# Walking through a minibinder against Protein GrpE

The target is Protein GrpE from an Acidobacteriota bacterium, possibly one domain of it.

Target sequence: MEKDAIEKVESPECLEASDTPEPTPSELERLEQELEATRDQLLRTLADFENYRRRIEKEAESIGQAGKRDLLLGLLDVMDSFDQASHLTAEEAEASQGLQAIHRQLLNLLESHGVKPFHSLGEKFDPQLHEAVDTVEAEEVGVEPGTIVQEYQKGYRWDGRVLRPARVQVAR

Starting binder sequence: QEIYEVELSLMRDKDGLPLFMTFTMELTEEELEDFEALLERYLEENPESDEDDPMRMMLRARRRQQ

Predicted structure:
């Protein structure tokens, strides 16, 4: 006699099972495909994130020379603020010791990137290095014509090339 | 005295391509405060005029045990 076999638990669509019903063979296959698709999407997302991160890091390290020049010029404007603070009296200079320490560290960091200030005061004016923003009579200041008598803005080189000319007053 | 690892970042977005450089230094708390004040004053005196790709300077600091 076909016992409850007629009620035969049909096949794959059987749906019993109490709290955590066991999946049918076709449900197992679908779940496995869904799990694999989810894993593939996760792996792709992780790979995309890593590729994006590496691209950003590489672009930051391999910024073209023009891009680095732009960023460095902005930092030199900040260095000018430190240079202006160097005109303080001895009492004011001592009170600003923290700023002087920062200034030295920034100069060291700039040098580690090949950026160095050059000395202009007392030197002979050179159009390749200096921008003359005004003049004074050489006889009035007691120096030879063409001598730099004041530096208004410090000039910098980058890897031996002029990054920014010094802005100076020239005796004429 | 407390030492902070301070990262100065210079950033600009040029034609959709981010450009940045970073400089790392070690500062005391007092030095860090002085640097932040100097940068704030500089930025107030030199507001960004190029709205398409402004240059930004930012400090990030993390305390270090000595």
């Amino acid at each position: 006699m076909e016992k409850d076999a007629i009620e035969k638990v049909e096949s794959p669509e059987c749906l019993e099972a109490s709290d955590t019903p066991e999946p049918t063979p076709s449900e197992l296959e679908r779940l496995e495909q869904e799990l694999e698709a989810t894993r593939d999407q996760l792996l792709r997302t992780l790979a995309d994130f890593e590729n994006y991160r590496r691209r950003i890091e590489k672009e930051a390290e391999s910024i073209g020379q023009a891009g680095k020049r732009d960023l460095l010029l902005g930092l030199l404007d900040v260095m000018d603020s430190f240079d202006q603070a160097s005109h303080l009296t001895a009492e004011e200079a001592e009170a600003s010791q923290g700023l002087q320490a920062i200034h030295r560290q920034l100069l060291n960091l700039l040098e580690s990137h090949g950026v160095k200030p050059f000395h202009s005061l007392g030197e002979k004016f050179d159009p390749q290095l200096h921008e003359a923003v005004d003049t004074v009579e050489a006889e009035e200041v007691g120096v030879e014509p063409g001598t730099i008598v004041q530096e208004y803005q410090k000039g910098y080189r980058w890897d031996g090339r002029v990054l920014r000319p010094a802005r100076v007053q020239v005796a004429r | 005295q407390e030492i902070y690892e301070v990262e100065l970042s210079l950033m600009r977005d040029k034609d959709g391509l981010p450009l940045f450089m970073t400089f790392t230094m070690e500062l005391t708390e007092e030095e860090l405060e002085d640097f932040e004040a100097l940068l704030e004053r500089y930025l107030e005196e030199n507001p960004e005029s190029d709205e398409d790709d402004p240059m930004r300077m930012m400090l990030r600091a993390r305390r270090r045990q000595q």

Every structure and every binding outcome below was computed by a structure prediction model; none was measured in the lab.

## E31D and M55L

The first mutant changed two binder residues. E31, on the binder's helix, lay against the target's G98 and I102. M55, in a loop, covered the target's L71 and G74. E31D shortened an acidic side chain, and M55L replaced one nonpolar side chain with another.

The predicted change in binding for E31D with M55L was a large decrease, so neither mutation was kept. The model could not place this mutant with confidence, which leaves no new contacts to interpret. The pair also cannot say which mutation did the harm.

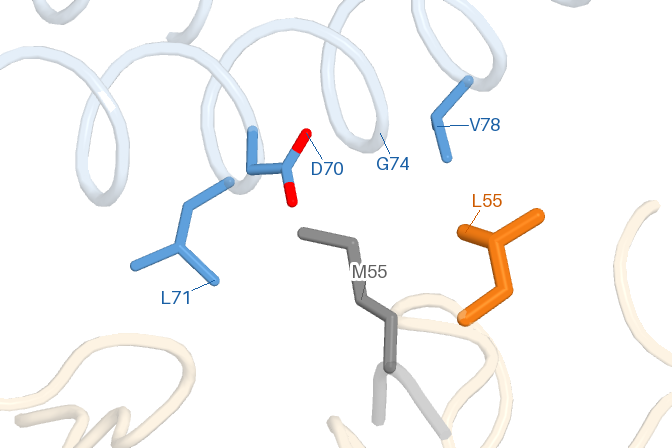
M55L laid onto the earlier design's pose, with the old side chain in gray, the new one in orange and target residues D70, L71, G74 and V78 in blue. These views use one predicted model apiece and draw its polar contacts as dashes; only those that persist from model to model count as bonds in the text.

## M25K

Binder residue M25, on the second strand, rested against two target leucines, L106 and L109. The mutation put a positively charged lysine there.

With M25K present, the binder's predicted hold on the target loosened greatly, and the running best kept M25. Again the model gave no trustworthy placement. A likely reason is that a charged side chain is a poor match for a nonpolar patch.

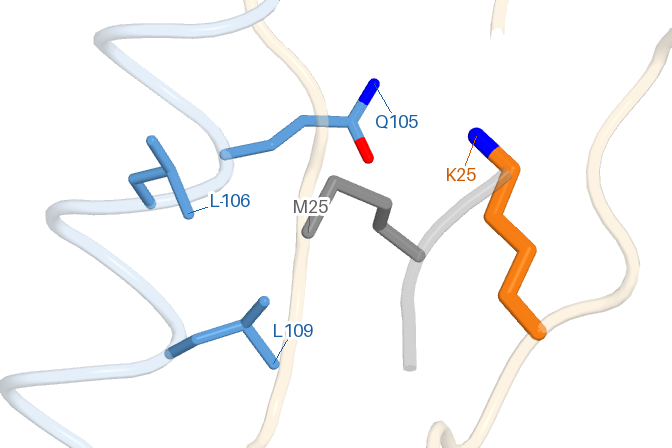
M25K laid onto the earlier design's pose, with target residues Q105, L106 and L109.

## L19G and L38I

Two leucines changed together. L19, on the binder's second strand, touched the target's G67. L38, on the helix, sat against the target's F82 and L99. L19G removed a whole side chain, while L38I only changed the shape of one.

This pair was tried, and binding to the target rose, per the model; both mutations joined the running best. G19 made only slight contact with the target's G67 and L71, and I38 kept both of L38's partners. Elsewhere, binder residue L17 gained the target's A66 and M55 gained D70, while E31 lost G98 and D34 lost L99. The gain may reflect less bulk beside G67, but the two mutations were not separated.

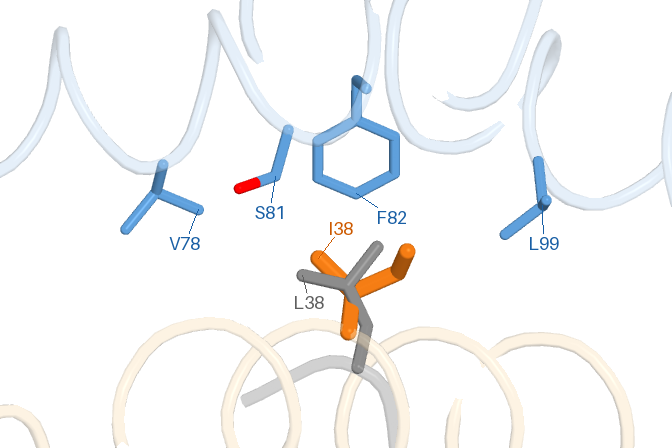
L38I in close-up, with target residues V78, S81, F82 and L99.

## G19M

This mutant returned to the position just changed. G19 now offered the target's G67 and L71 only faint contact, and methionine gave it a long nonpolar side chain.

Introducing G19M into the binder greatly decreased its predicted affinity for the target, so G19 stayed. No confident placement came back. As a single change, it suggests that a bulky side chain fits poorly here, though it does not prove that L19G was the source of the earlier gain.

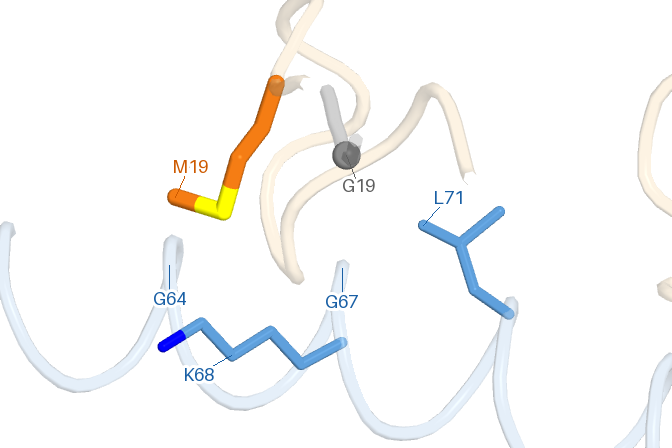
G19M laid onto the earlier design's pose, with target residues G64, G67, K68 and L71.

## F20V and M55E

F20, on the binder's second strand, only grazed the target's L71. M55, in the loop, covered the target's D70, L71 and G74. F20V trimmed an aromatic ring to a small nonpolar group, and M55E introduced a negative charge.

With F20V and M55E, predicted binding came out much weaker than for the running best, and both were dropped. The model could not settle on a pose. One plausible problem is the acidic E55 near the target's acidic D70, but F20V may have contributed.

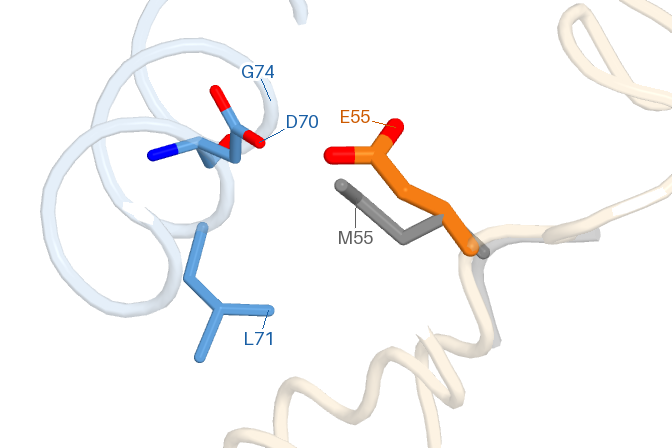
M55E in close-up, with target residues D70, L71 and G74.

## F35M

F35, on the binder's helix, filled a pocket formed by the target's F82, I102 and L106. Methionine is also nonpolar, but flexible and without a ring.

The predicted change in binding for F35M was a decrease, and F35 remained. M35 reached the same three target residues, so the contact list at this position explains little. Losing the aromatic ring may have made the fit poorer. Farther away, binder residue M55 lost D70 and M57 lost G74.

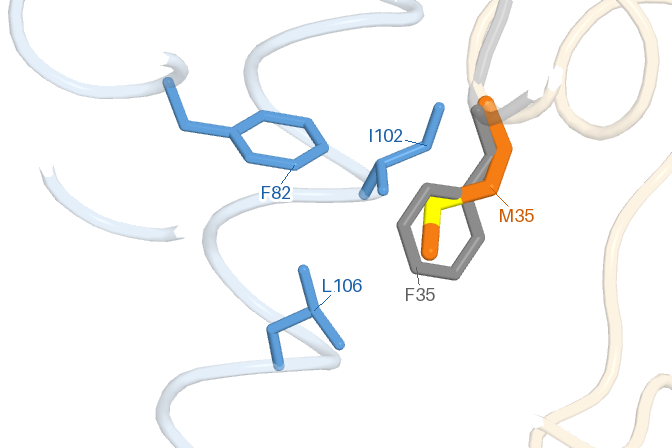
F35M in close-up, with target residues F82, I102 and L106.

## Y42K

Y42, toward the end of the binder's helix, lay against the target's D77 and V78. The mutation exchanged its aromatic ring for a long, positively charged chain.

With Y42K present, the binder's predicted hold on the target tightened, and K42 entered the running best. K42 still touched D77 and V78, and its side chain added a hydrogen bond to the backbone of D77. A positive charge beside an acidic residue probably helps. Binder residues E31 and D34 also regained the target's G98 and L99, while L17 moved from A66 to I63 and M55 lost D70.

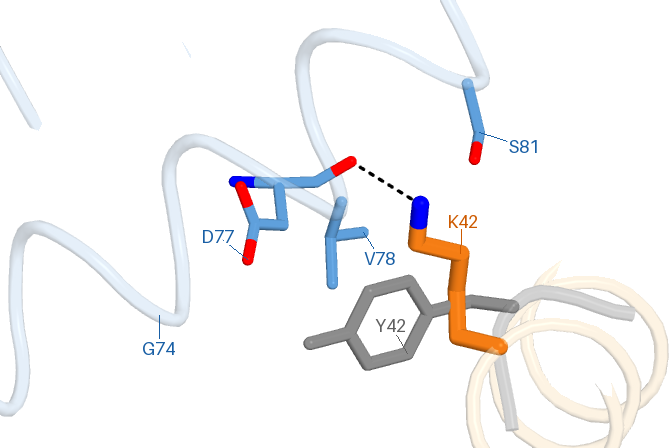
Y42K in close-up, with target residues G74, D77, V78 and S81.

## M21I

M21, on the binder's second strand, sat among the target's K68, L71 and L72. Isoleucine is nonpolar too, but shorter and branched.

M21I was tried, and binding to the target dropped sharply, per the model; M21 stayed. I21 touched the same three target residues, and binder residue P18 even gained I63. The contacts therefore do not explain the size of the loss.

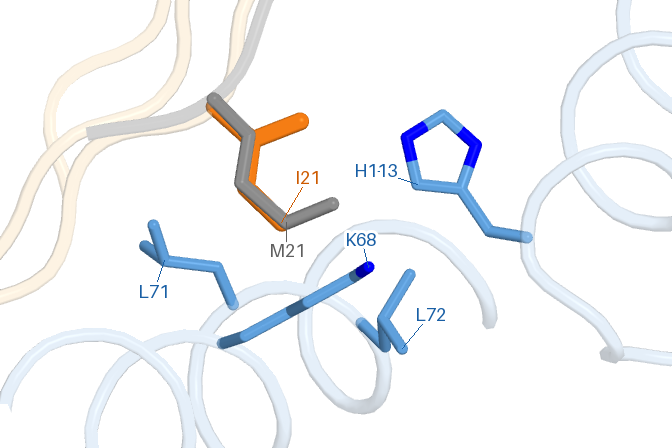
M21I in close-up, with target residues K68, L71, L72 and H113.

## L17E

L17, in the loop between the binder's first two strands, touched the target's I63. The mutation replaced this nonpolar side chain with an acidic one.

Introducing L17E into the binder increased its predicted affinity for the target, and E17 was carried forward. Locally this is surprising, because E17 sat near the target's D70, which has the same charge. The visible gains were on the binder's first strand, all at the target's R53: a salt bridge from E7, a hydrogen bond from S9 and contact from M11. Those may account for the improvement, though how E17 favored them is unclear.

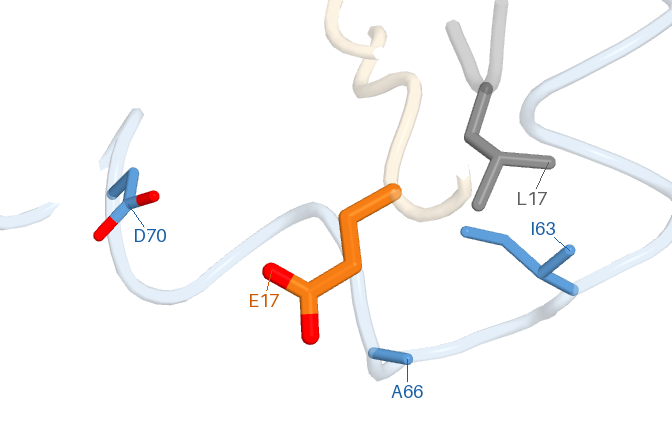
L17E, with the old binder laid onto the new pose and target residues I63, A66 and D70.

## R12M

R12, on the binder's first strand, contacted the target's D70 and formed a salt bridge with it. Methionine kept the length but removed the charge.

With R12M, predicted binding came out weaker than for the running best, so R12 was retained. M12 still touched D70 and added L71, but the salt bridge was gone, which is the likely cause. Binder residue D13 also lost the target's Y52.

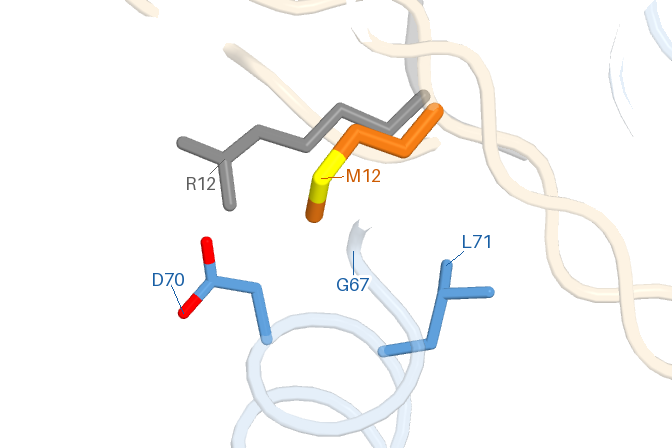
R12M in close-up, with target residues G67, D70 and L71.

## L39V

L39, on the binder's helix, met the target's V78. Valine is nonpolar as well, but shorter.

The predicted change in binding for L39V was a decrease, and the mutation was not kept. V39 no longer held any steady contact with the target, probably because it was too short. Binder residue K42 shifted from D77 to V78 and S81, and M25 gained L106, but these changes did not make up the loss.

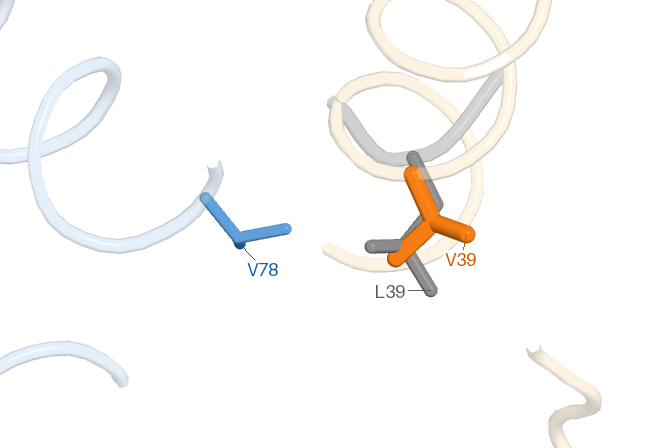
L39V in close-up, with target residue V78.

## M11V and E31D

M11, on the binder's first strand, lay along the target's R53, and E31, on the helix, touched I102. Both mutations shortened a side chain while keeping its general character.

With M11V and E31D present, the binder's predicted hold on the target loosened greatly, and the running best was unchanged. V11 lost R53 and only skimmed I56 and L71, whereas D31 touched both G98 and I102. Binder residue F20 lost I56, and D53 came near the like-charged D70. Valine's shorter reach is a reasonable suspect, but the pair does not isolate it.

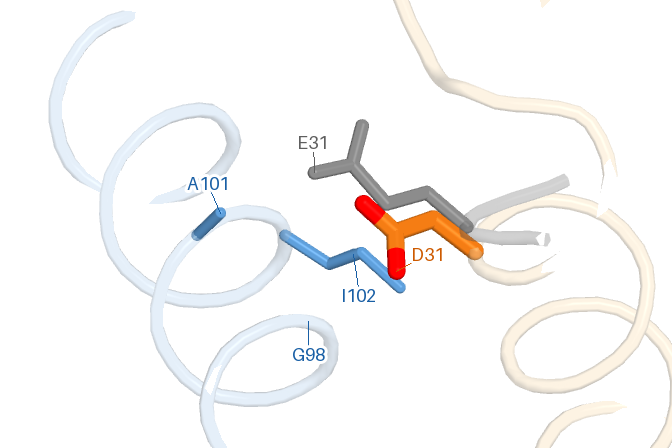
E31D in close-up, with target residues G98, A101 and I102.

## L10V and F20Y

L10, on the binder's first strand, sat against the target's L71 and L75. F20, on the second, now covered R53, I56 and E57. L10V removed some nonpolar bulk, and F20Y added a hydroxyl to the ring.

The pair was tried, and binding to the target dropped sharply, per the model; neither mutation was kept. V10 lost L75. Y20 gained a hydrogen bond to R53 but lost I56, and the contacts of E7, S9 and M11 with R53 all disappeared. Lost nonpolar contact may be part of the reason, with the blame unassigned between the two.

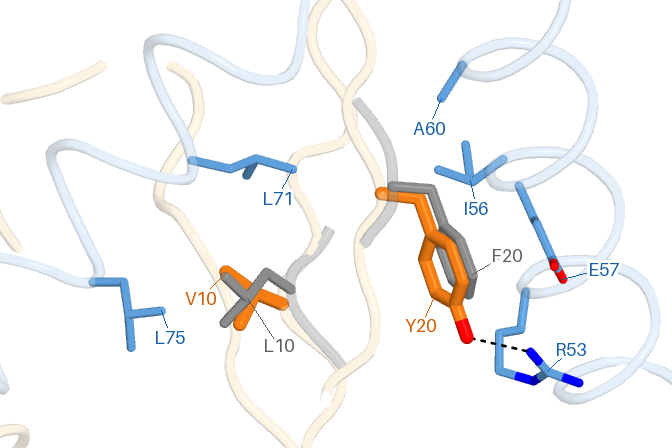
F20Y and L10V in close-up, with target residues R53, I56, E57, A60, L71 and L75.

## M11I, T22P and N46R

Three mutations came together here. M11 lay along the target's R53, T22 on the second strand came only marginally near R53, and N46, in a loop, had no steady contact with the target.

Introducing all three into the binder greatly decreased its predicted affinity for the target, and none was carried forward. The model found no reliable pose. Proline lacks the backbone hydrogen that strand pairing often uses, so T22P is a possible culprit, but the trio cannot confirm it.

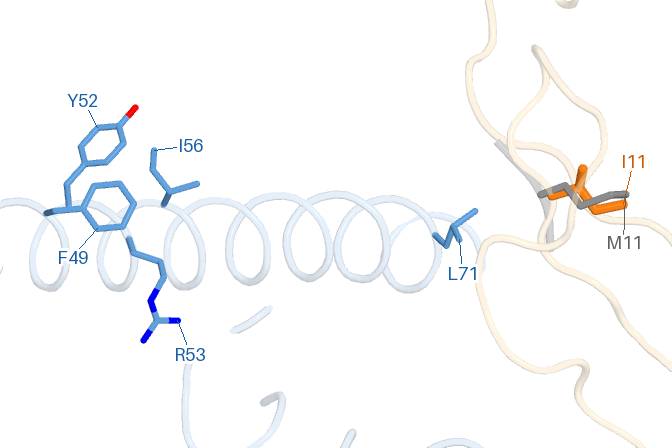
M11I in close-up, with target residues F49, Y52, R53, I56 and L71.

## S9V, N46R and R56V

S9, on the binder's first strand, made a hydrogen bond to the target's R53. N46 touched nothing steadily, and R56, on the third strand, lay against the target's Y52.

With S9V, N46R and R56V, predicted binding came out stronger than for the running best, and all three were carried forward. The local contacts do not explain this: V9 barely met R53, and neither R46 nor V56 held a steady target contact. Binder residue M11 gained F49, while F20 lost I56 and M57 lost G74. Which mutation helped remains unknown.

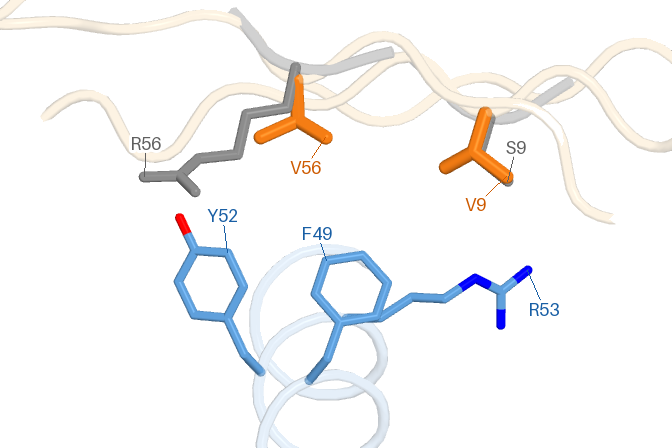
S9V and R56V in close-up, with target residues F49, Y52 and R53.

## E31D and D34V

E31, on the binder's helix, touched the target's G98 and I102, and nearby D34 touched L99. E31D kept the charge, while D34V removed one.

The predicted change in binding for this pair was essentially none, and the running best stayed in place. D31 kept both of E31's partners, and V34 held L99 while adding I102. A nonpolar residue can evidently meet these nonpolar neighbors, but with no clear predicted benefit.

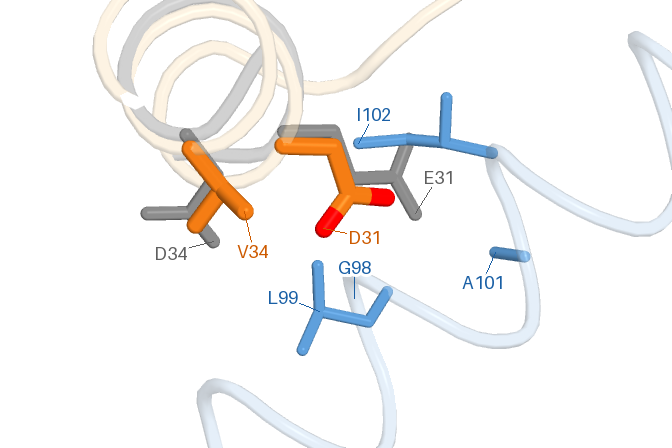
E31D and D34V in close-up, with target residues G98, L99, A101 and I102.

## P18E

P18, in the binder's loop before the second strand, touched the target's E59 and I63. The mutation put an acidic side chain there.

With P18E present, the binder's predicted hold on the target loosened, and P18 stayed. E18 kept no steady contact, plausibly because its negative charge is unwelcome near E59. The binder's E7 also lost its salt bridge with R53, and M11 lost F49 and Y52.

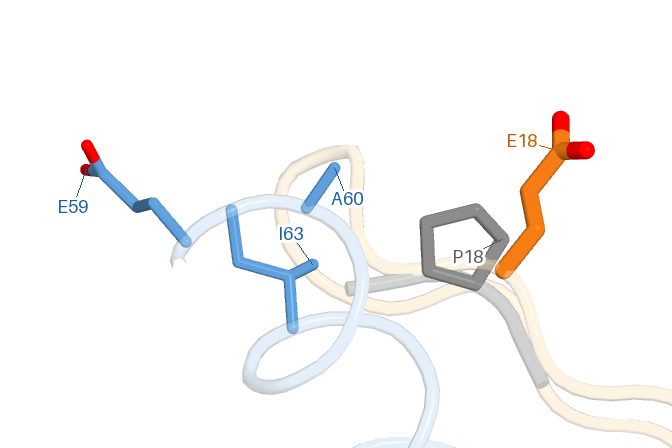
P18E in close-up, with target residues E59, A60 and I63.

## F20S

F20, on the binder's second strand, covered the target's R53 and E57. Serine is small and polar.

F20S was tried, and binding to the target dropped, per the model; F20 was retained. S20 only brushed L71, so the loss of the large aromatic side chain is the likely cause. Binder residue M57 gained G74, but E7 lost its salt bridge with R53, and M11 lost F49 and Y52.

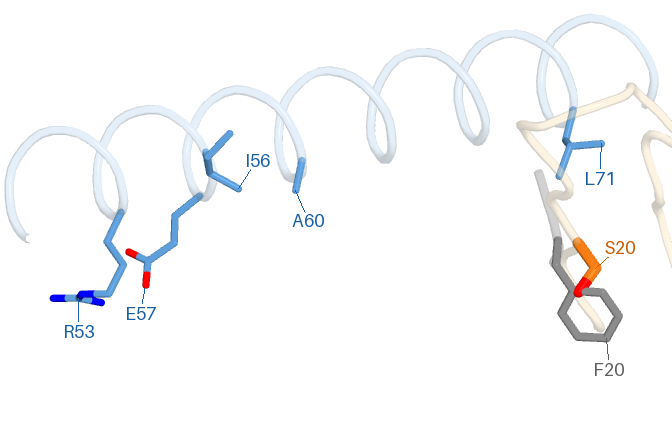
F20S in close-up, with target residues R53, I56, E57, A60 and L71.

## The best design

The overall best was the mutant that added S9V, N46R and R56V to L19G, L38I, Y42K and L17E. Its binding is predicted to be far stronger than the starting design's, and its modelled interface is confident.

Final binder sequence: QEIYEVELVLMRDKDGEPGFMTFTMELTEEELEDFEAILERKLEERPESDEDDPMVMMLRARRRQQ

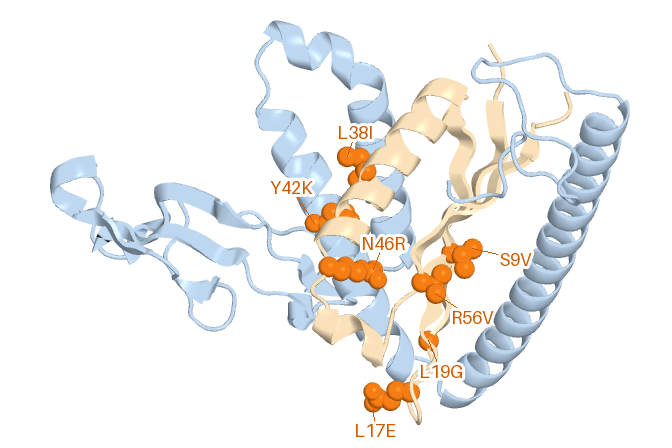
The whole final complex, with the target in pale blue, the binder in pale orange and the side chains that differ from the start as orange spheres.

## What this target wants from a binder

The predictions favor a nonpolar core on the binder. L10, M21, F23 and M25 cover a surface that includes the target's L71, L72, L75 and L109, while F35, I38 and L39 meet F82, I102, L106 and V78. Position 25 should avoid the positive charge of lysine, 35 favors phenylalanine over methionine, and 39 needs leucine's reach rather than valine's. Position 21 favors methionine over isoleucine, for reasons the contacts do not show.

Around that core, charge should complement the target. R12 suits D70, and K42 suits D77. At the target's R53, E7 offers a salt bridge and F20 a broad aromatic surface, which serine cannot replace. P18 is favored over glutamate near E59. Yet E17 was favored despite lying near D70, so like charge is a warning rather than a rule.

Position 19 favors glycine over methionine. M55 and M11 are best left alone, though every mutation there was tested alongside others. E31D appears tolerable, since it cost nothing noticeable when paired with D34V. The separate contributions of S9V, N46R and R56V remain open.